Our target is a DsrE family protein from Nitrospirota. The site is a mostly helical surface, bordered by loops and strands, with exposed nonpolar side chains among charged ones.

Here is the target sequence: MKKVLVLIQDGPFNTIRSSEGFRMTMGLSLADNEVSLLLMGDGVFNLLPLRAETIGQPSIQTYLEYFPKVRVQLYAEAGALADRGVQSLSEGVKRISHQEAFQLVSAAEVVIPFR

And here is our starting design, a 74-residue minibinder: MSEIEIFKKMVKIAAKQLAEAGIDASEREYDDETIKEMNLTKEFLIEMILGVKDAIEFAGGDPSEIEELLKKVQ

This is the structural model for those sequences.
């Protein structure tokens, strides 16, 4: 078992990189690893429902439904949320400070960045 | 194959290939009732299979078995 952190720093608008991050998080979690997904910077835009309608990928609500079932914790950095006006969070998303996000990155044994 | 059988095979392949690639992971245990409660659609099973394939490829594992599973589901 490894502590794995998937880091998404890009929104859903101009790239499939963010959708690949959600998909790989799901795949990593099906083996017995401790997997966390952290949204920073523009990555917090993936919490908006626009993602599913725009690109035909599973909705954010679908991932929020399945992440607890496969023991994935989804985090969003508070500064990024505030700066981008992403004000309310769905159940299943944990708001964390910049310092807490730094601690997650530092504690992870494997970090997989998606820009 | 049933959705339950697909899910169980996917989990075995993920554990095997991630462990062989050095993400020292064991098989996560899922009983049939737990899998049924997930209410998996074929569409989301395909998404999960693709996520497993991506993880194996990232880790440097052999994706051949997960690719065979993908063909059976599609």
């Amino acid at each position: 078992m490894k502590k794995v952190l998937v880091l998404i720093q890009d929104g859903p608008f101009n790239t499939i990189r963010s959708s690949e991050g959600f998909r790989m998080t799901m795949g990593l979690s099906l083996a017995d690893n401790e997997v966390s997904l952290l949204l920073m910077g523009d990555g917090v835009f993936n919490l908006l429902p626009l993602r599913a309608e725009t690109i035909g990928q599973p909705s954010i609500q679908t991932y929020l439904e399945y992440f607890p079932k496969v023991r994935v914790q989804l985090y969003a950095e508070a500064g990024a949320l505030a700066d981008r006006g992403v004000q309310s969070l769905s159940e299943g998303v944990k708001r964390i400070s910049h310092q807490e996000a730094f601690q997650l990155v530092s504690a992870a044994e494997v970090v997989i960045p998606f820009r | 194959m049933s959705e339950i059988e697909i899910f169980k095979k996917m989990v075995k392949i993920a554990a095997k290939q991630l462990a062989e690639a050095g993400i020292d992971a064991s098989e996560r245990e899922y009983d049939d009732e737990t899998i049924k409660e997930m209410n998996l659609t074929k569409e989301f099973l395909i998404e999960m299979i693709l996520g497993v394939k991506d993880a194996i490829e990232f880790a440097g594992g052999d994706p051949s078995e997960i690719e065979e599973l993908l063909k059976k589901v599609q």

The binder's third helix lies along the target's Arg23 to Leu28, its first helix touches the target's Leu30, and the stretch between them reaches the target's Asp32 and Tyr66. Every structure and binding change we discuss is a computed prediction, not an observation. Each mutant is made from the running best, initially the starting design.

Applied to that design, G51H with D54F is predicted to disfavor binding strongly. In the third helix, histidine replaces a glycine that only grazes the target, and hydrogen-bonds to the target's Tyr63. Phe54 gives up a salt bridge to the target's Arg23. Backbone hydrogen bonds disappear elsewhere, so the added bulk may shift the binder.

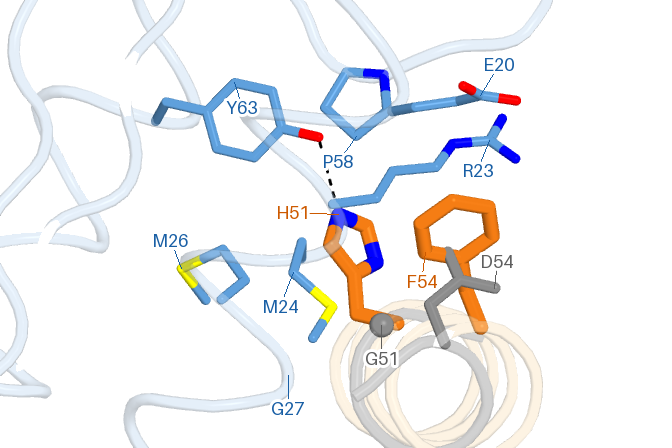
G51H and D54F near Arg23, Met24 and Tyr63, with old side chains gray, new ones orange and target residues blue. Dashes in these pictures mark polar contacts in a single prediction; the text follows the consensus of the predictions, so the two can differ.

When introduced into this binder, F44T, M48Y and F58S greatly impair predicted binding. The original third-helix residues cover a nonpolar surface including the target's Met24, Met26 and Tyr66. The mutant settles into a different pose, plausibly because that hydrophobic face is disrupted.

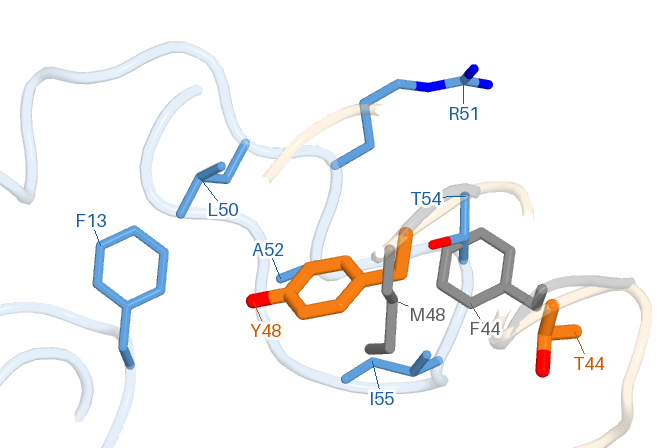
M48Y and F44T near the target's Arg51, Thr54 and Ile55, with the old binder laid onto the new pose.

Here we examine A25F, M38F and E47D. Modelled binding is much diminished. The binder's Phe25 adds packing, Phe38 and Asp47 keep their predecessors' contacts, and its loop loses some hold on the target's Asp32. These modest changes don't readily explain so large a drop.

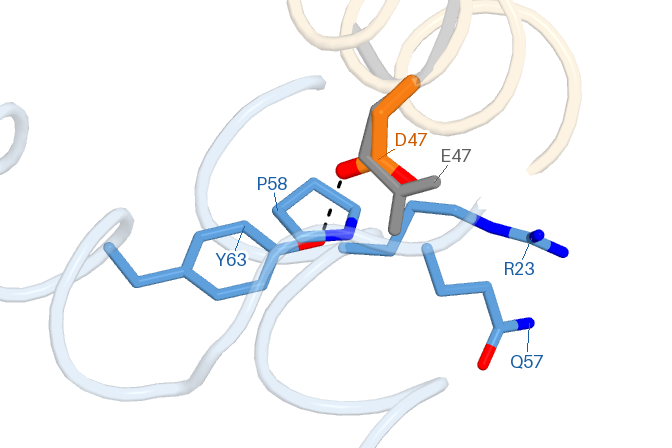
E47D beside the target's Arg23, Pro58 and Tyr63.

The pair L50A and A55I is predicted to underperform the running best by far. The original third-helix residues rest on the target's Arg23 and Leu28, respectively. The mutant cannot be placed reliably, so we have no new contacts to interpret.

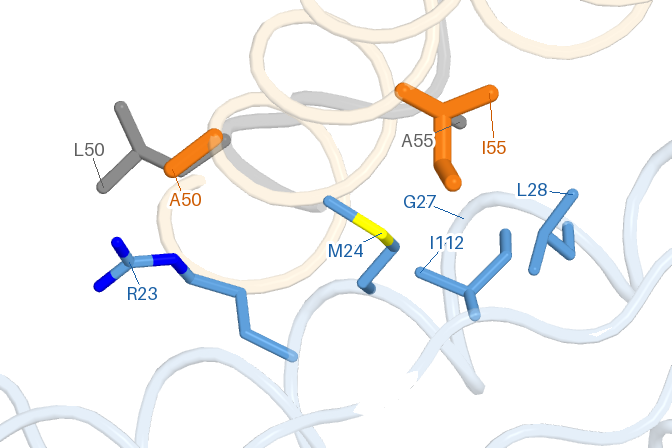
A55I and L50A with the target's Arg23, Gly27 and Leu28.

Applied to the running best, A14G, R28M and L40A strongly disfavor computed binding. The binder's Arg28 reaches from a loop to hydrogen-bond with the target's backbone and form a salt bridge with its Asp32. Methionine can do neither. Ala40 still touches the target's Tyr66, while Gly14 may loosen the binder's first helix, so the blame could be shared.

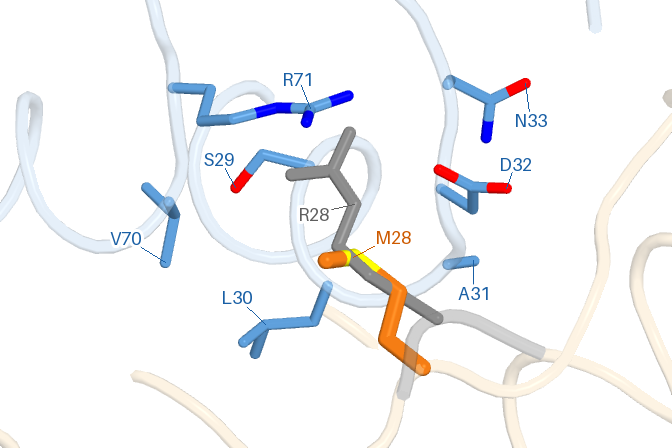
R28M among the target's Ser29, Asp32, Asn33 and Val70.

When we introduce E47Q and A55Y, predicted binding is impaired. Tyr55 spreads over more surface than alanine and hydrogen-bonds to the target's Asn33. But Gln47 loses the glutamate's contacts with the target's Arg23 and Tyr63, which may outweigh that gain.

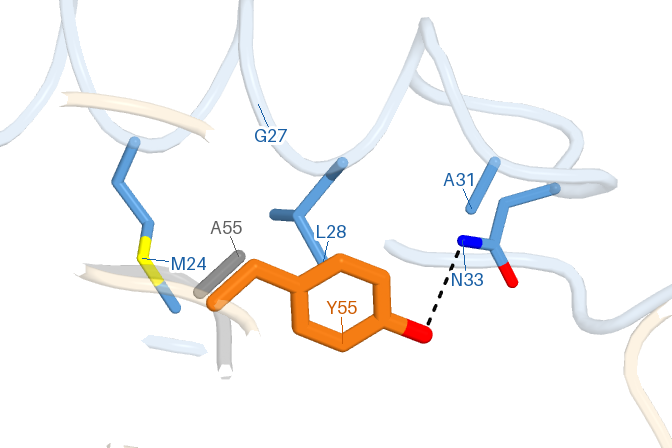
A55Y beside the target's Met24, Leu28 and Asn33.

Now consider R28N with G51P. Expected binding is sharply diminished, and no dependable pose emerges. Asparagine is probably too short to reach the target's backbone as arginine does, and proline is likely to distort the binder's third helix.

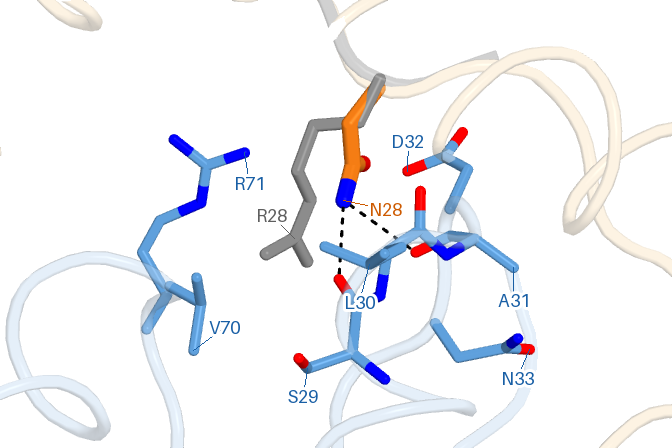
R28N with the target's Ser29, Asp32 and Val70.

The pair F7V and D54L roughly matches the running best in predicted binding, and is not kept. Val7, in the first helix, loses touch with the target's Leu30. Leu54 packs against the target's Arg23 without a salt bridge, but the binder's Glu47 now supplies one, perhaps compensating.

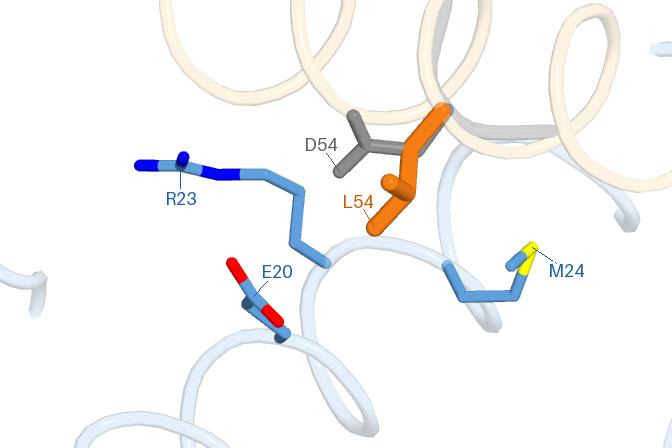
D54L beside the target's Glu20, Arg23 and Met24.

Applied together, L40W and A55K are predicted to disfavor binding heavily. The original residues sit against the target's Tyr66 and Leu28, and the mutant finds no convincing placement. A bulky ring in the loop or a charge beside leucine could each be responsible.

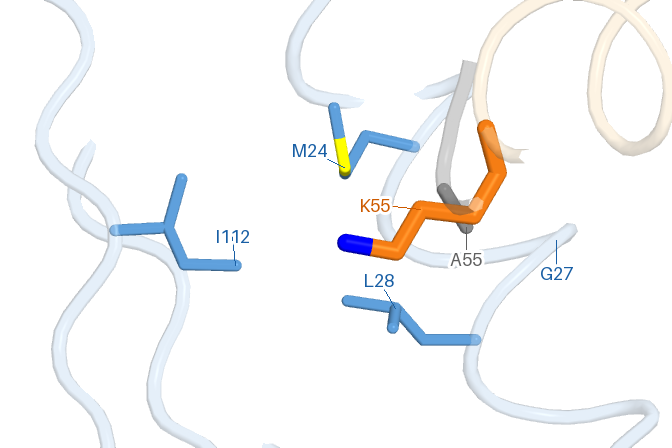
A55K with the target's Met24, Gly27 and Leu28.

Introduced into this binder, R28Q, L50S and F58M impair modelled binding. Ser50 and Met58 keep the same target partners. Gln28 hydrogen-bonds to the target's Arg71 but loses the old backbone bonds and salt bridge, suggesting that a neutral amide is an incomplete replacement.

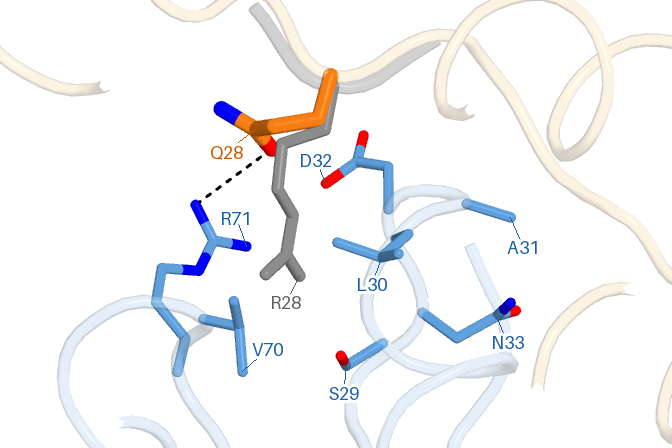
R28Q near the target's Asp32 and Arg71.

Next we examine A15I with G22T. Predicted binding is greatly diminished. Ala15, in the first helix, and Gly22, in the following loop, only brush the target's Ala31 and Lys2. Branched side chains may strain the binder's own fold, but without a trustworthy pose, contacts cannot tell us.

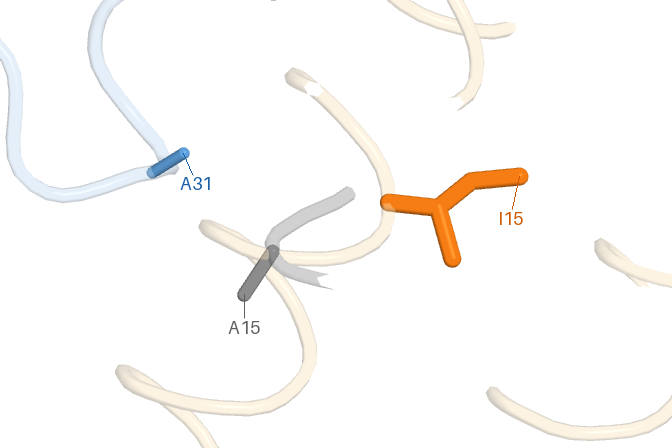
A15I near the target's Ala31, with the mutant laid onto the earlier design's pose.

The combination of D24K and A25F underperforms the running best in computed binding. Phe25 rests on the target's Ala31, but Lys24 loses a backbone hydrogen bond to the target's Met1. A positive charge near the target's Lys2 may unsettle this loop.

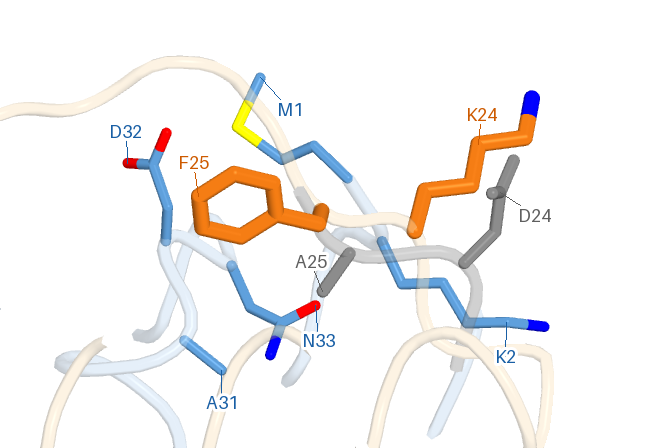
D24K and A25F near the target's Met1, Lys2 and Ala31.

Applied to the running best, E37A with F58Y is about neutral for predicted binding, and we leave it behind. Tyr58 covers the target's Met24 and Ile112 just as phenylalanine does. Ala37, in the second helix, drops a backbone hydrogen bond to the target's Lys69, apparently at little cost.

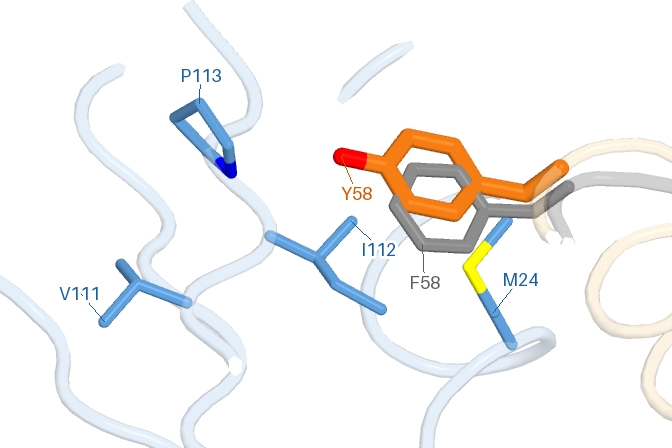
F58Y against the target's Met24 and Ile112.

When introduced into this binder, A25S, R28K and Y30F improve predicted binding. Lys28 loses the salt bridge, yet keeps hydrogen bonds to the backbone of the target's Ser29 and Val70 and lies along its Leu30 and Ala31. Phe30 packs against the target's Val70, which tyrosine only skims, while Ser25 hardly makes contact. Closer loop packing may explain the gain, though we can't credit any one substitution. All three carry forward.

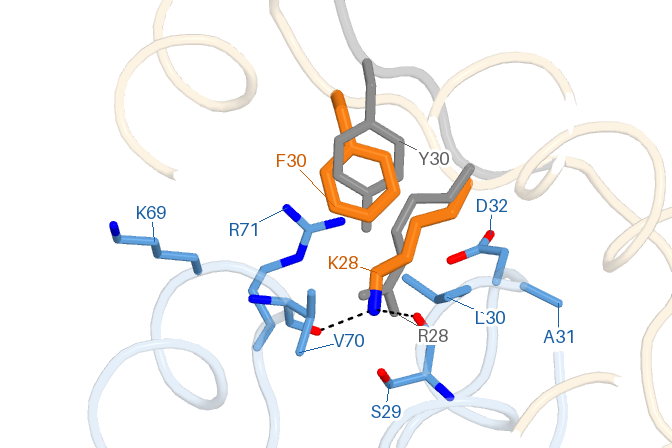
R28K and Y30F among the target's Ser29, Leu30 and Val70.

Here we examine K28L, F44Y and G51F on the new running best. Expected binding is severely diminished, with no reliable pose. Leucine cannot make lysine's hydrogen bonds, Tyr44 adds a hydroxyl at a closely packed position, and Phe51 puts a ring where glycine faces the target's helix. Any of these could matter.

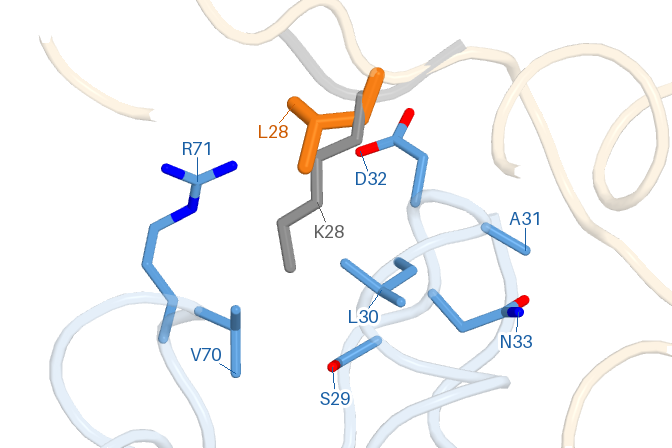
K28L with the target's Ser29, Asp32 and Val70.

The pair V11E and S26D is predicted to underperform the running best. The binder's Asp26 keeps the backbone bond to the target's Asp32 but loses serine's additional hydrogen bond, and the two acids probably repel. Glu11, like valine, scarcely reaches the target's Leu30, though it brings charge near a nonpolar patch.

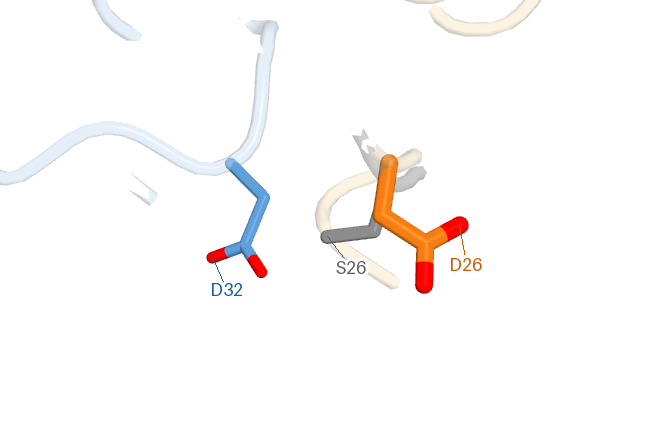
S26D beside the target's Asp32.

Applied to the running best, E27N and V52S strongly disfavor modelled binding. Loop position 27 has little contact either way. In the third helix, Val52 fits against the target's Gly27 and Leu30, and serine largely gives that up. Other binder residues also lose their packing on that leucine, suggesting that a hydrophobic cluster loosens.

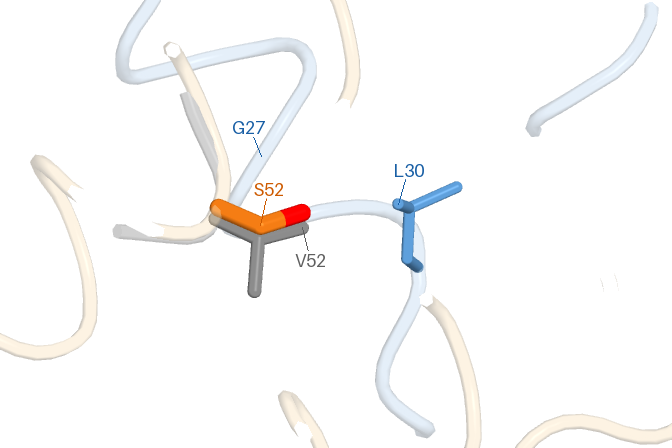
V52S facing the target's Gly27 and Leu30.

When we introduce E37Q, E47I and L50Q, predicted binding is impaired. Both glutamines preserve their positions' contacts. Ile47 still touches the target's Arg23 and Pro58 but cannot hydrogen-bond to its Tyr63, and some packing on its Tyr66 goes too. Either loss may contribute.

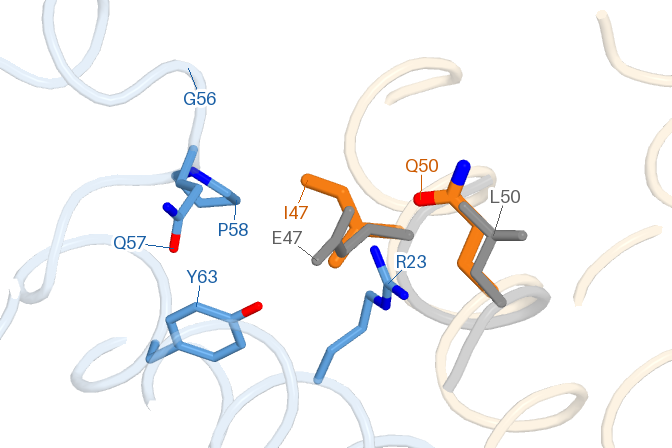
E47I and L50Q near the target's Arg23, Pro58 and Tyr63.

Now take I23F with F44M. Predicted binding is enhanced. Where isoleucine makes only glancing contact, the loop's Phe23 packs against the target's Lys2 and Leu28 and forms a backbone hydrogen bond with its Met1. Met44 retains only the target's Tyr66 from phenylalanine's broad footprint, while the binder's Asp54 and Phe58 gain packing farther along the helix. The binder may be seating itself a little differently, but the two effects can't be separated. Both substitutions are kept.

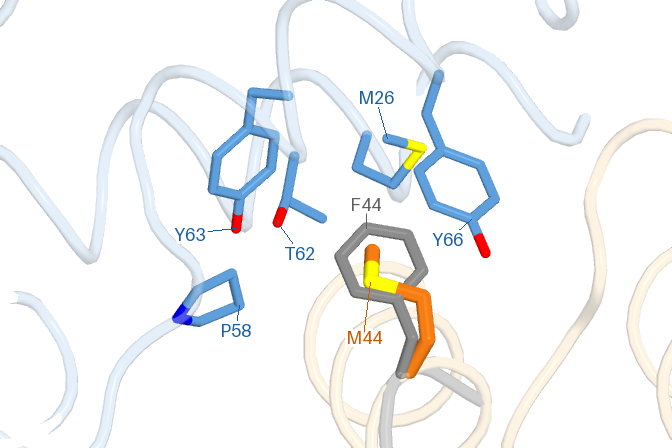
F44M with the target's Met26, Tyr63 and Tyr66.

That mutant is our best overall. It carries I23F, A25S, R28K, Y30F and F44M, and is predicted to bind far better than the start, with a confidently modelled interface.

Here is its sequence: MSEIEIFKKMVKIAAKQLAEAGFDSSEKEFDDETIKEMNLTKEMLIEMILGVKDAIEFAGGDPSEIEELLKKVQ

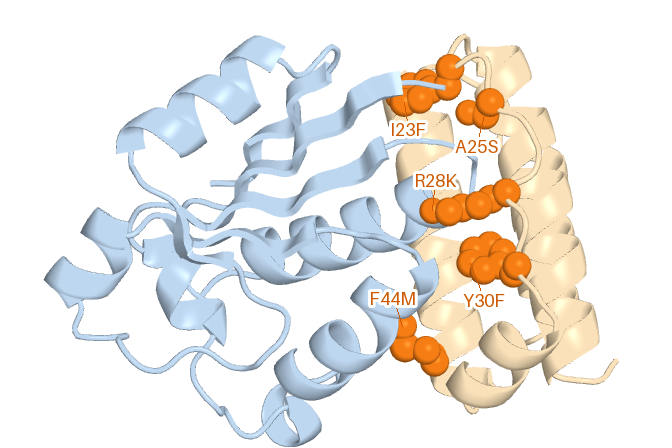
The final complex, with the target pale blue, the binder pale orange and side chains that differ from the start as orange spheres.

So what does this target want? Remembering that the substitutions come in groups, the predictions favor a hydrophobic helical face, with the binder's Met48, Val52 and Phe58 covering the target's Met24, Met26, Gly27, Leu30 and Ile112. Tyrosine also appears acceptable at 58. They favor keeping the binder's Gly51 and Ala55 small and its Glu47 within reach of the target's Arg23 and Tyr63, whereas the salt bridge from Asp54 looks replaceable and position 44 need not be aromatic.

In the binder's loop, they favor phenylalanines at 23 and 30, serine at 26 to bond with the target's Asp32, and a long, positive side chain at 28 to reach the target's backbone. And they argue against neutral replacements at 28, an acid at 26, a lysine at 24, and small polar residues in place of the hydrophobic face of the third helix.